User: A methionine on a helix near the start of my target lies against the binder's third helix. The target is 5-formyltetrahydrofolate cyclo-ligase from Coriobacteriia, possibly just one domain of it.

Target: MDATTGKALMRAQFKAVREGLSVGERRAIDEAIARNVAALPEFAAADAVFTYLSFGAEVDTRELIQRAWEAGKTVCLPRVVPGTREMRWYAVESLDRLVRSSFGVEEPPDDPSREVRPAVFACPVALVPGLAFDREGFRLGYGGGFYDTFLPAFPGASIGLIRACQLVERLAVRDVHDAPVNIVALEQGSAYVANR

Starting 80-residue minibinder: MESLTEFLDRNEGLSNEEKSRRIEEMKEEWLAWAAGLPDEQDRALARQVVETAFLAAQMDLPKGAEKADEVLRELAEFLE

Co-folded model of the target and the binder:
């Protein structure tokens, strides 16, 4: 079985696992993840947070975004560049002026004066979503490859946000293009990826 | 192998605890099937799909059982 077919089977299953948690369970778990991320030295010391804005059943990022602003950090949200695996990042000061993409996902406006690159910051950190992570920091994403494109060039620490029921020891399928994160944050605590 | 939804339909009168125990036995049968696959990568994939499918099933009965049956059928057909 090739990696593309194997990943599709696994995505369906981890999506089902995630949907098996109630809204209340997800909320309690995500609050614990947020506290564990906020306690990381990499997050505390960061001058910028490059993060997704959580959608649907993804691990909630809104509390971490608010904490980042309260601490004086720059918060950067992505827009997908249509027809590519590229994301462009924009500094935002609130969630009130986001726009909806053609897929219904909230994105920052495409405002060149707000576009930023991670390299302009002394100590950036990335918050990374996924349907699953393994203990080596590899991720099963939604299939677009956006973070596998973004992470190799990212100069700061990357933190995968995942619930324990979606963590495995090692993903059975991995691709040569897959890029691991540095840290996996769970409700039980955060783990540094040793092979990084 | 017996589908999870057929098992649940025939055994509506069992307690949740007893259903869970029987579903765990069904999981063990699928894991034994996966361990018998000739290719190492297929064994690893099948094991992980089986483990995740049964986790999802037990978290959200009966809806999880339907989803697990679909994926387990696809897995078996693909690896034949």
């Amino acid at each position: 079985m090739d990696a593309t077919t194997g990943k599709a089977l696994m995505r369906a299953q981890f999506k089902a696992v995630r949907e098996g948690l109630s809204v209340g369970e997800r909320r309690a778990i995500d609050e614990a993840i947020a506290r564990n991320v906020a306690a990381l030295p990499e997050f505390a010391a960061a001058d910028a947070v490059f993060t997704y804005l959580s959608f649907g059943a993804e691990v909630d990022t809104r509390e971490l975004i608010q904490r980042a602003w309260e601490a004086g950090k720059t918060v950067c949200l992505p827009r997908v560049v249509p027809g590519t695996r590229e994301m462009r990042w924009y500094a935002v000061e609130s969630l009130d002026r986001l726009v909806r993409s053609s897929f219904g996902v909230e994105e920052p406006p495409d405002d060149p004066s707000r576009e930023v690159r991670p390299a302009v910051f002394a100590c950036p950190v990335a918050l990374v979503p996924g349907l699953a992570f393994d203990r080596e920091g590899f991720r099963l994403g939604y299939g677009g490859g956006f973070y596998d494109t973004f992470l190799p060039a990212f100069p700061g620490a990357s933190i995968g946000l995942i619930r324990a029921c979606q963590l495995v020891e090692r993903l059975a399928v991995r691709d040569v293009h897959d890029a691991p994160v540095n840290i996996v944050a769970l409700e039980q605590g955060s783990a540094y990826v040793a092979n990084r | 192998m017996e589908s999870l939804t057929e098992f649940l339909d025939r055994n509506e009168g069992l307690s949740n605890e007893e259903k869970s125990r029987r579903i765990e036995e069904m999981k063990e049968e699928w894991l034994a099937w996966a361990a018998g696959l000739p290719d190492e990568q297929d064994r690893a994939l099948a094991r992980q799909v089986v483990e995740t499918a049964f986790l999802a099933a037990q978290m959200d009965l009966p809806k999880g059982a339907e989803k697990a049956d679909e994926v387990l059928r696809e897995l078996a057909e693909f690896l034949e």

What surrounds that methionine?

Advisor: The structures and binding effects I describe are all computed, and none is measured. That residue is the target's Met10, touched by binder Leu45, Gln48 and Val49. The binder's third helix runs along the target from Met1 to Leu21, with the fourth alongside, while Gln48 also reaches the target loop holding Arg170, Leu171 and Ala172.

User: If the binder acquires Val49→Ile and Ala53→Thr, which way does binding move?

Advisor: Upward, the predictions say. Both sit on the third helix. Ile49 keeps valine's contact with target Met10 and adds Leu9, while Thr53 hydrogen-bonds to target Gln13, which alanine only grazes. Binder Leu45 loses Met10, and binder Lys67 its salt bridge to target Glu19. Extra nonpolar contact and the new bond plausibly outweigh that. This becomes the working design.

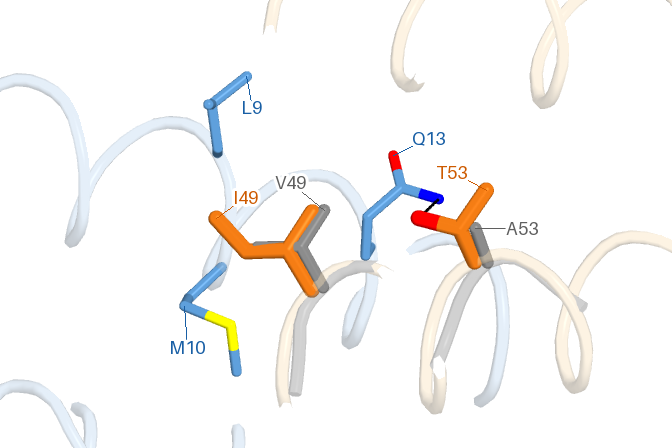
Val49→Ile and Ala53→Thr beside target Leu9, Met10 and Gln13, with old side chains gray, new ones orange and target residues blue. Each close-up shows one of several predicted models, with close polar atoms joined by dashes; a bond that most other predictions lack is treated as absent in the text.

User: Do Thr53→Ala and Met59→Phe reduce affinity?

Advisor: Yes, predicted affinity drops sharply, and the mutant cannot be placed reliably on the target. Alanine cannot hydrogen-bond to target Gln13, and a rigid ring may fit poorly where flexible Met59 lies over target Val17, Gly20 and Leu21. The starting design tolerates Ala53, so I suspect the ring, though it isn't tested alone.

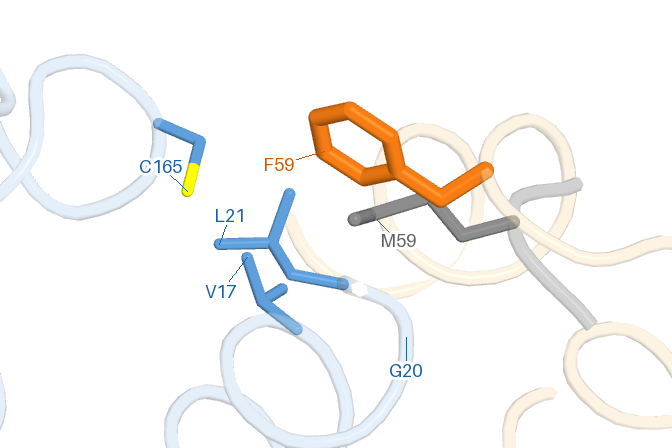
Met59→Phe with target Val17, Gly20, Leu21 and Cys165.

User: Would a mutant with Asp60→Asn and Glu74→Lys bind more weakly than the working design, or more strongly?

Advisor: More strongly, as modelled. In the loop after the third helix, Asp60 has no lasting target contact, but Asn60 hydrogen-bonds to the backbone of target Ala16, as an amide donor can. Position 74, on the fourth helix, only brushes target Leu9 either way, and binder Leu45 gains target Val173. The new bond is the visible explanation, but the charge changes could matter too. Both edits carry forward.

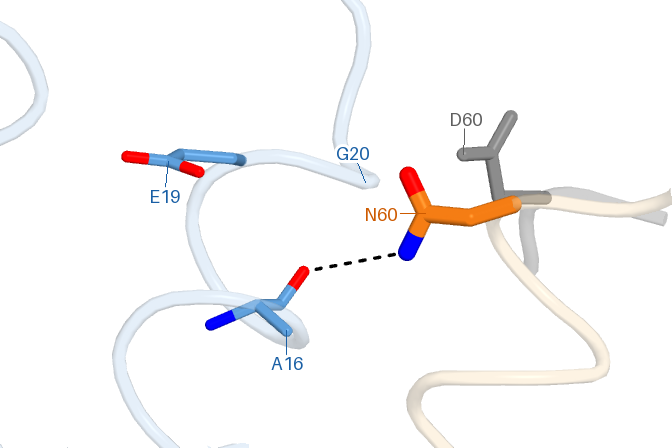
Asp60→Asn near target Ala16, Glu19 and Gly20.

User: Would a mutant built with Asp42→Glu and Leu45→Phe beat the working design?

Advisor: No, it is expected to fall short. Early in the third helix, Asp42 hydrogen-bonds to the backbone of target Met1, a bond the longer glutamate loses. Phe45 keeps target Met1, Gly6, Met10 and Val173, trading Ala172 for Leu9. Binder Gln41 also loses its bond to Ala172, and binder Leu79 its contact with Met1. These losses may explain the decline, but neither edit can be singled out.

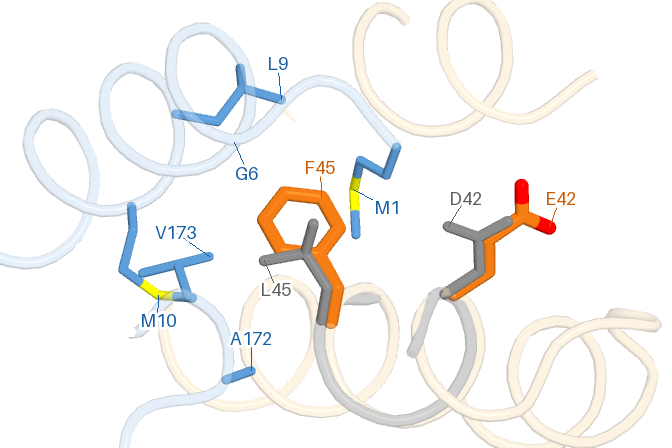
Asp42→Glu and Leu45→Phe with target Met1, Gly6, Leu9, Met10, Ala172 and Val173.

User: With Glu66→Asp and Val71→Ile, does the binder hold the target more tightly?

Advisor: No, predicted binding is essentially unchanged. Both are on the fourth helix, where neither acid at 66 engages the target. Ile71 keeps valine's contact with target Gln13 and adds Leu9, to no evident benefit. The working design stays.

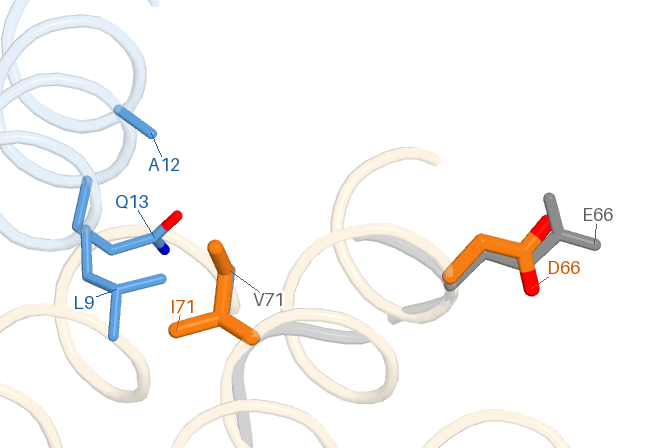
Glu66→Asp and Val71→Ile, with target Leu9, Ala12 and Gln13.

User: Up, down or flat: what does Arg10→Lys with Val71→Ile do?

Advisor: Flat, by the computation. The binder's position 10, on its first helix, makes no stable target contact with either side chain. Ile71 again reaches target Leu9, while binder Gln41 loses its bond to target Ala172. With two different partners, then, the larger residue at 71 seems to buy nothing, and it is left behind.

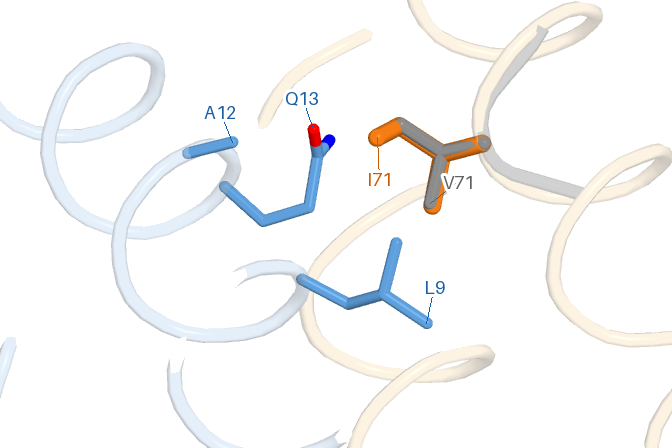
Val71→Ile beside target Leu9, Ala12 and Gln13.

User: Suppose the working design takes Gln48→Gly and Leu55→Gln. Where does binding go?

Advisor: Steeply downward in the prediction, with no trustworthy arrangement of the complex. Gln48 rests against target Met10, Leu171 and Ala172 and hydrogen-bonds to the backbone of Arg170 and Ala172. Glycine offers no side chain for this and tends to loosen helices. Glutamine at 55 also puts a polar group where leucine covers target Val17. Either could be damaging.

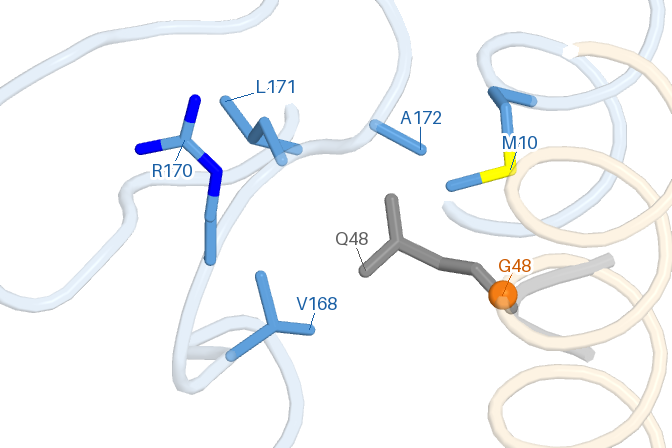
Gln48→Gly with target Met10, Val168, Arg170, Leu171 and Ala172.

User: Is affinity lowered by Ile49→Ser and Met59→Ser?

Advisor: Yes, computed affinity falls a long way, and no dependable binding position emerges. Ile49 covers target Leu9 and Met10, and Met59 covers Val17, Gly20 and Leu21. Small, polar serines probably leave both greasy patches bare.

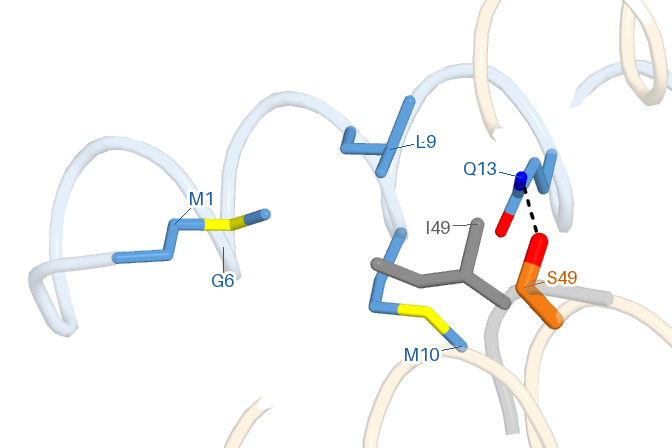
Ile49→Ser with target Met1, Gly6, Leu9, Met10 and Gln13.

User: Weaker or stronger with Ala56→Asn and Phe78→Ile?

Advisor: Much weaker, the model suggests. Asn56 still touches target Ala16 and Val17, but brings a larger, polar group to a nonpolar spot, and binder Asn60 loses its bond to Ala16, perhaps through crowding. On the fourth helix, Ile78 keeps target Met1 but loses the ring's contact with Thr5. Their shares of the loss are unclear.

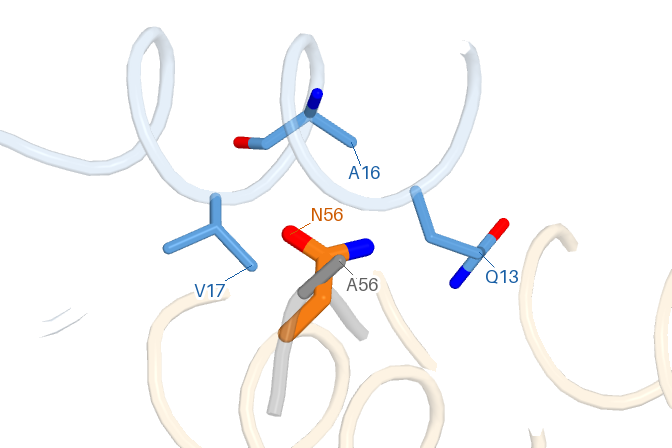
Ala56→Asn beside target Gln13, Ala16 and Val17.

User: Could a mutant with Ile49→Met and Leu75→Ala outdo the working design?

Advisor: No, it is predicted to fall far short. Met49 meets target Leu9 and Met10 just as isoleucine does, and binder Thr52 even gains Met10. Shortening Leu75, on the fourth helix, removes its contact with target Met1. The contacts hardly explain so large a drop, though alanine might also weaken the binder's own packing.

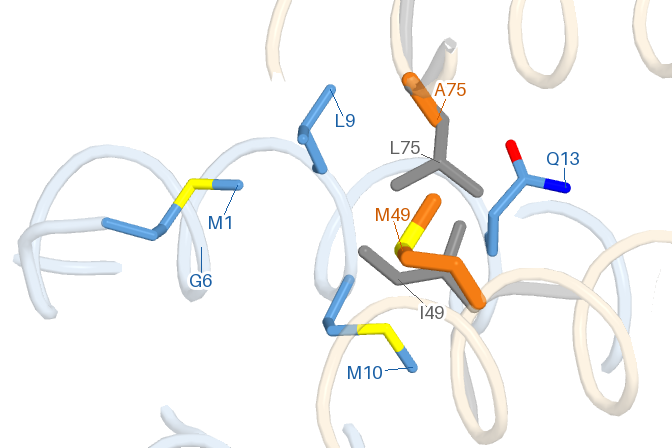
Ile49→Met and Leu75→Ala, with target Met1, Gly6, Leu9, Met10 and Gln13.

User: Do Leu45→Phe and Ile49→Phe make binding tighter?

Advisor: Yes, much tighter in the model. Phe45 covers target Met1, Gly6, Leu9, Met10 and Val173, giving up Ala172. One helical turn along, Phe49 keeps Leu9 and Met10 and adds Gln13. Binder Gln41, Val71 and Phe78 lose target Ala172, Gln13 and Thr5 respectively. The neighboring rings may cover this largely nonpolar surface more fully. Phe45 fares worse alongside Glu42 and Ile49, so its context seems to matter. This is the new working design.

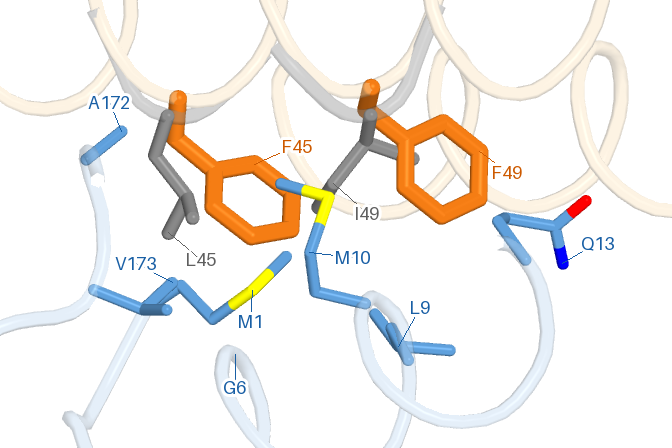
Leu45→Phe and Ile49→Phe with target Met1, Gly6, Leu9, Met10, Gln13, Ala172 and Val173.

User: Asn60→Tyr with Phe78→Tyr: up, down or flat?

Advisor: Far down, as predicted. Tyr60 exchanges the backbone bond to target Ala16 for contact with Gly20 and Leu21, and Tyr78 moves from target Met1 to Thr5 and Leu9. Some contacts appear elsewhere, including a bond from binder Phe49's backbone to target Gln13. But binder Gln48 and Phe49 both lose target Met10, and Leu55 loses Val17, suggesting that the helix shifts off its nonpolar footing.

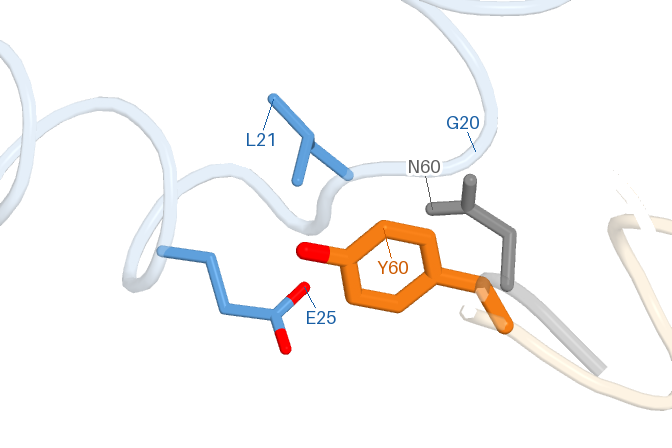
Asn60→Tyr near target Gly20, Leu21 and Glu25, with the old binder laid onto the new pose.

User: If the working design gets Gln48→Ile and Ala56→Arg, how does binding move?

Advisor: Markedly downward, by the predictions. Ile48 keeps the nonpolar contacts and adds target Phe14, but its side chain cannot bond to the backbone of Arg170 and Ala172. Arg56 stays against target Ala16 and Val17 and hydrogen-bonds to Gln13, yet binder Leu55 and Met59 both lose Val17, and Phe45 loses Val173. Scattered new contacts apparently cannot offset the missing backbone bonds and a bulky residue that may prop the helices apart.

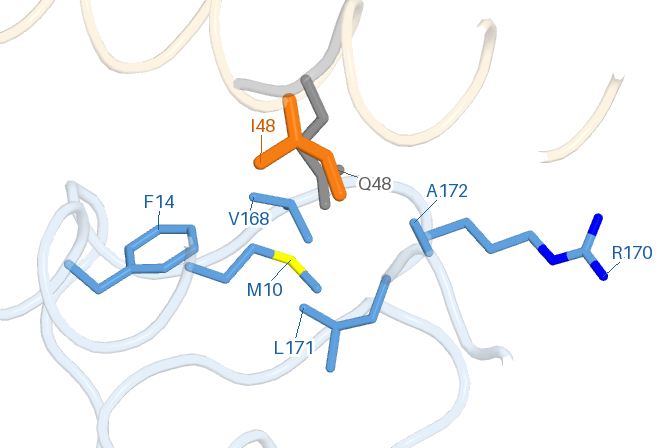
Gln48→Ile with target Met10, Phe14, Val168, Arg170, Leu171 and Ala172.

User: Do Gln48→Tyr and Asn60→Lys cost affinity?

Advisor: Yes, the predicted loss is large, and the binder's placement becomes uncertain. The edits remove the amides that bond to target backbone, at Arg170 and Ala172 for Gln48 and at Ala16 for Asn60. A bulky ring and a long, charged chain probably cannot reproduce that geometry.

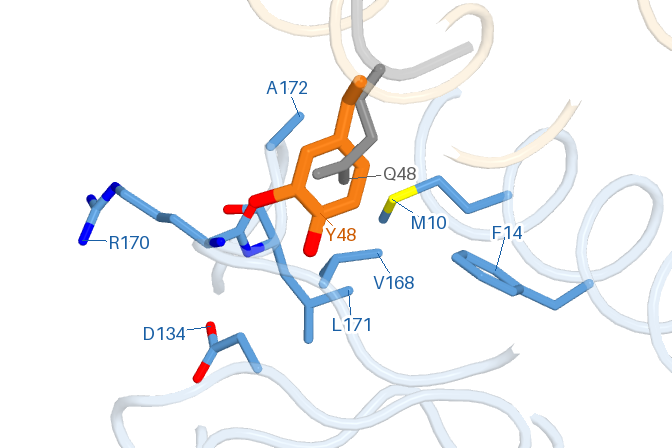
Gln48→Tyr with target Met10, Phe14, Asp134, Val168, Arg170, Leu171 and Ala172.

User: Would Phe45→Arg with Phe49→Trp bind more weakly or more strongly?

Advisor: Far more weakly, the computation indicates, with no convincing docked structure. Arginine brings a charge to the patch that both phenylalanines cover around target Leu9 and Met10, and tryptophan may be too large for it. Either could be responsible.

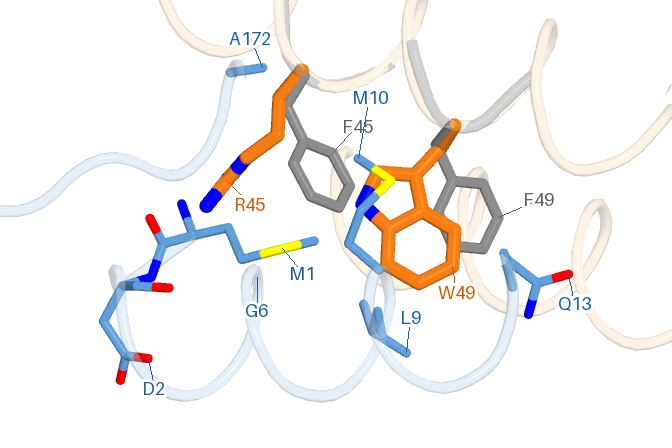
Phe45→Arg and Phe49→Trp laid onto the earlier design's pose, with target Met1, Asp2, Gly6, Leu9, Met10, Gln13 and Ala172.

User: Which design comes out best overall?

Advisor: The one carrying Leu45→Phe, Val49→Phe, Ala53→Thr, Asp60→Asn and Glu74→Lys. It is predicted to bind far better than the start, with a confidently modelled interface.

Its sequence: MESLTEFLDRNEGLSNEEKSRRIEEMKEEWLAWAAGLPDEQDRAFARQFVETTFLAAQMNLPKGAEKADEVLRKLAEFLE

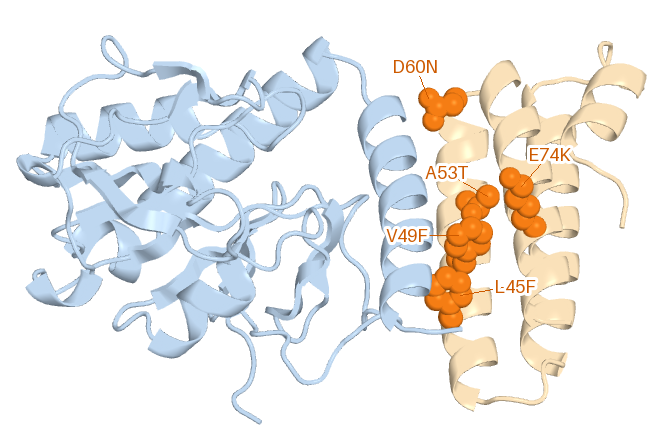
The whole final complex, with the target pale blue, the binder pale orange and side chains that differ from the start as orange spheres.

User: What does this target want from a binder?

Advisor: The predictions favor one helix doing most of the work, with phenylalanines together at 45 and 49 over target Leu9 and Met10. Further along, they favor nonpolar Leu55, small Ala56 and flexible Met59 around target Val17, with Thr52 against Gln13 and Phe14. Neutral polar side chains supply the hydrogen bonds: Gln48 to the backbone of target Arg170 and Ala172, Thr53 to Gln13, and Asn60 to the backbone of Ala16. Phe78 and Leu79 cover target Met1, while conservative edits at binder positions 10, 66 and 71 seem to matter little.

Because the edits come in pairs, each preference is an inference. The predictions argue against replacing Gln48 or Asn60, enlarging Ala56, shrinking Leu75, or putting polar or charged groups at 45, 49, 55 or 59. They also disfavor new contacts gained at the cost of those with target Met10 and Val17.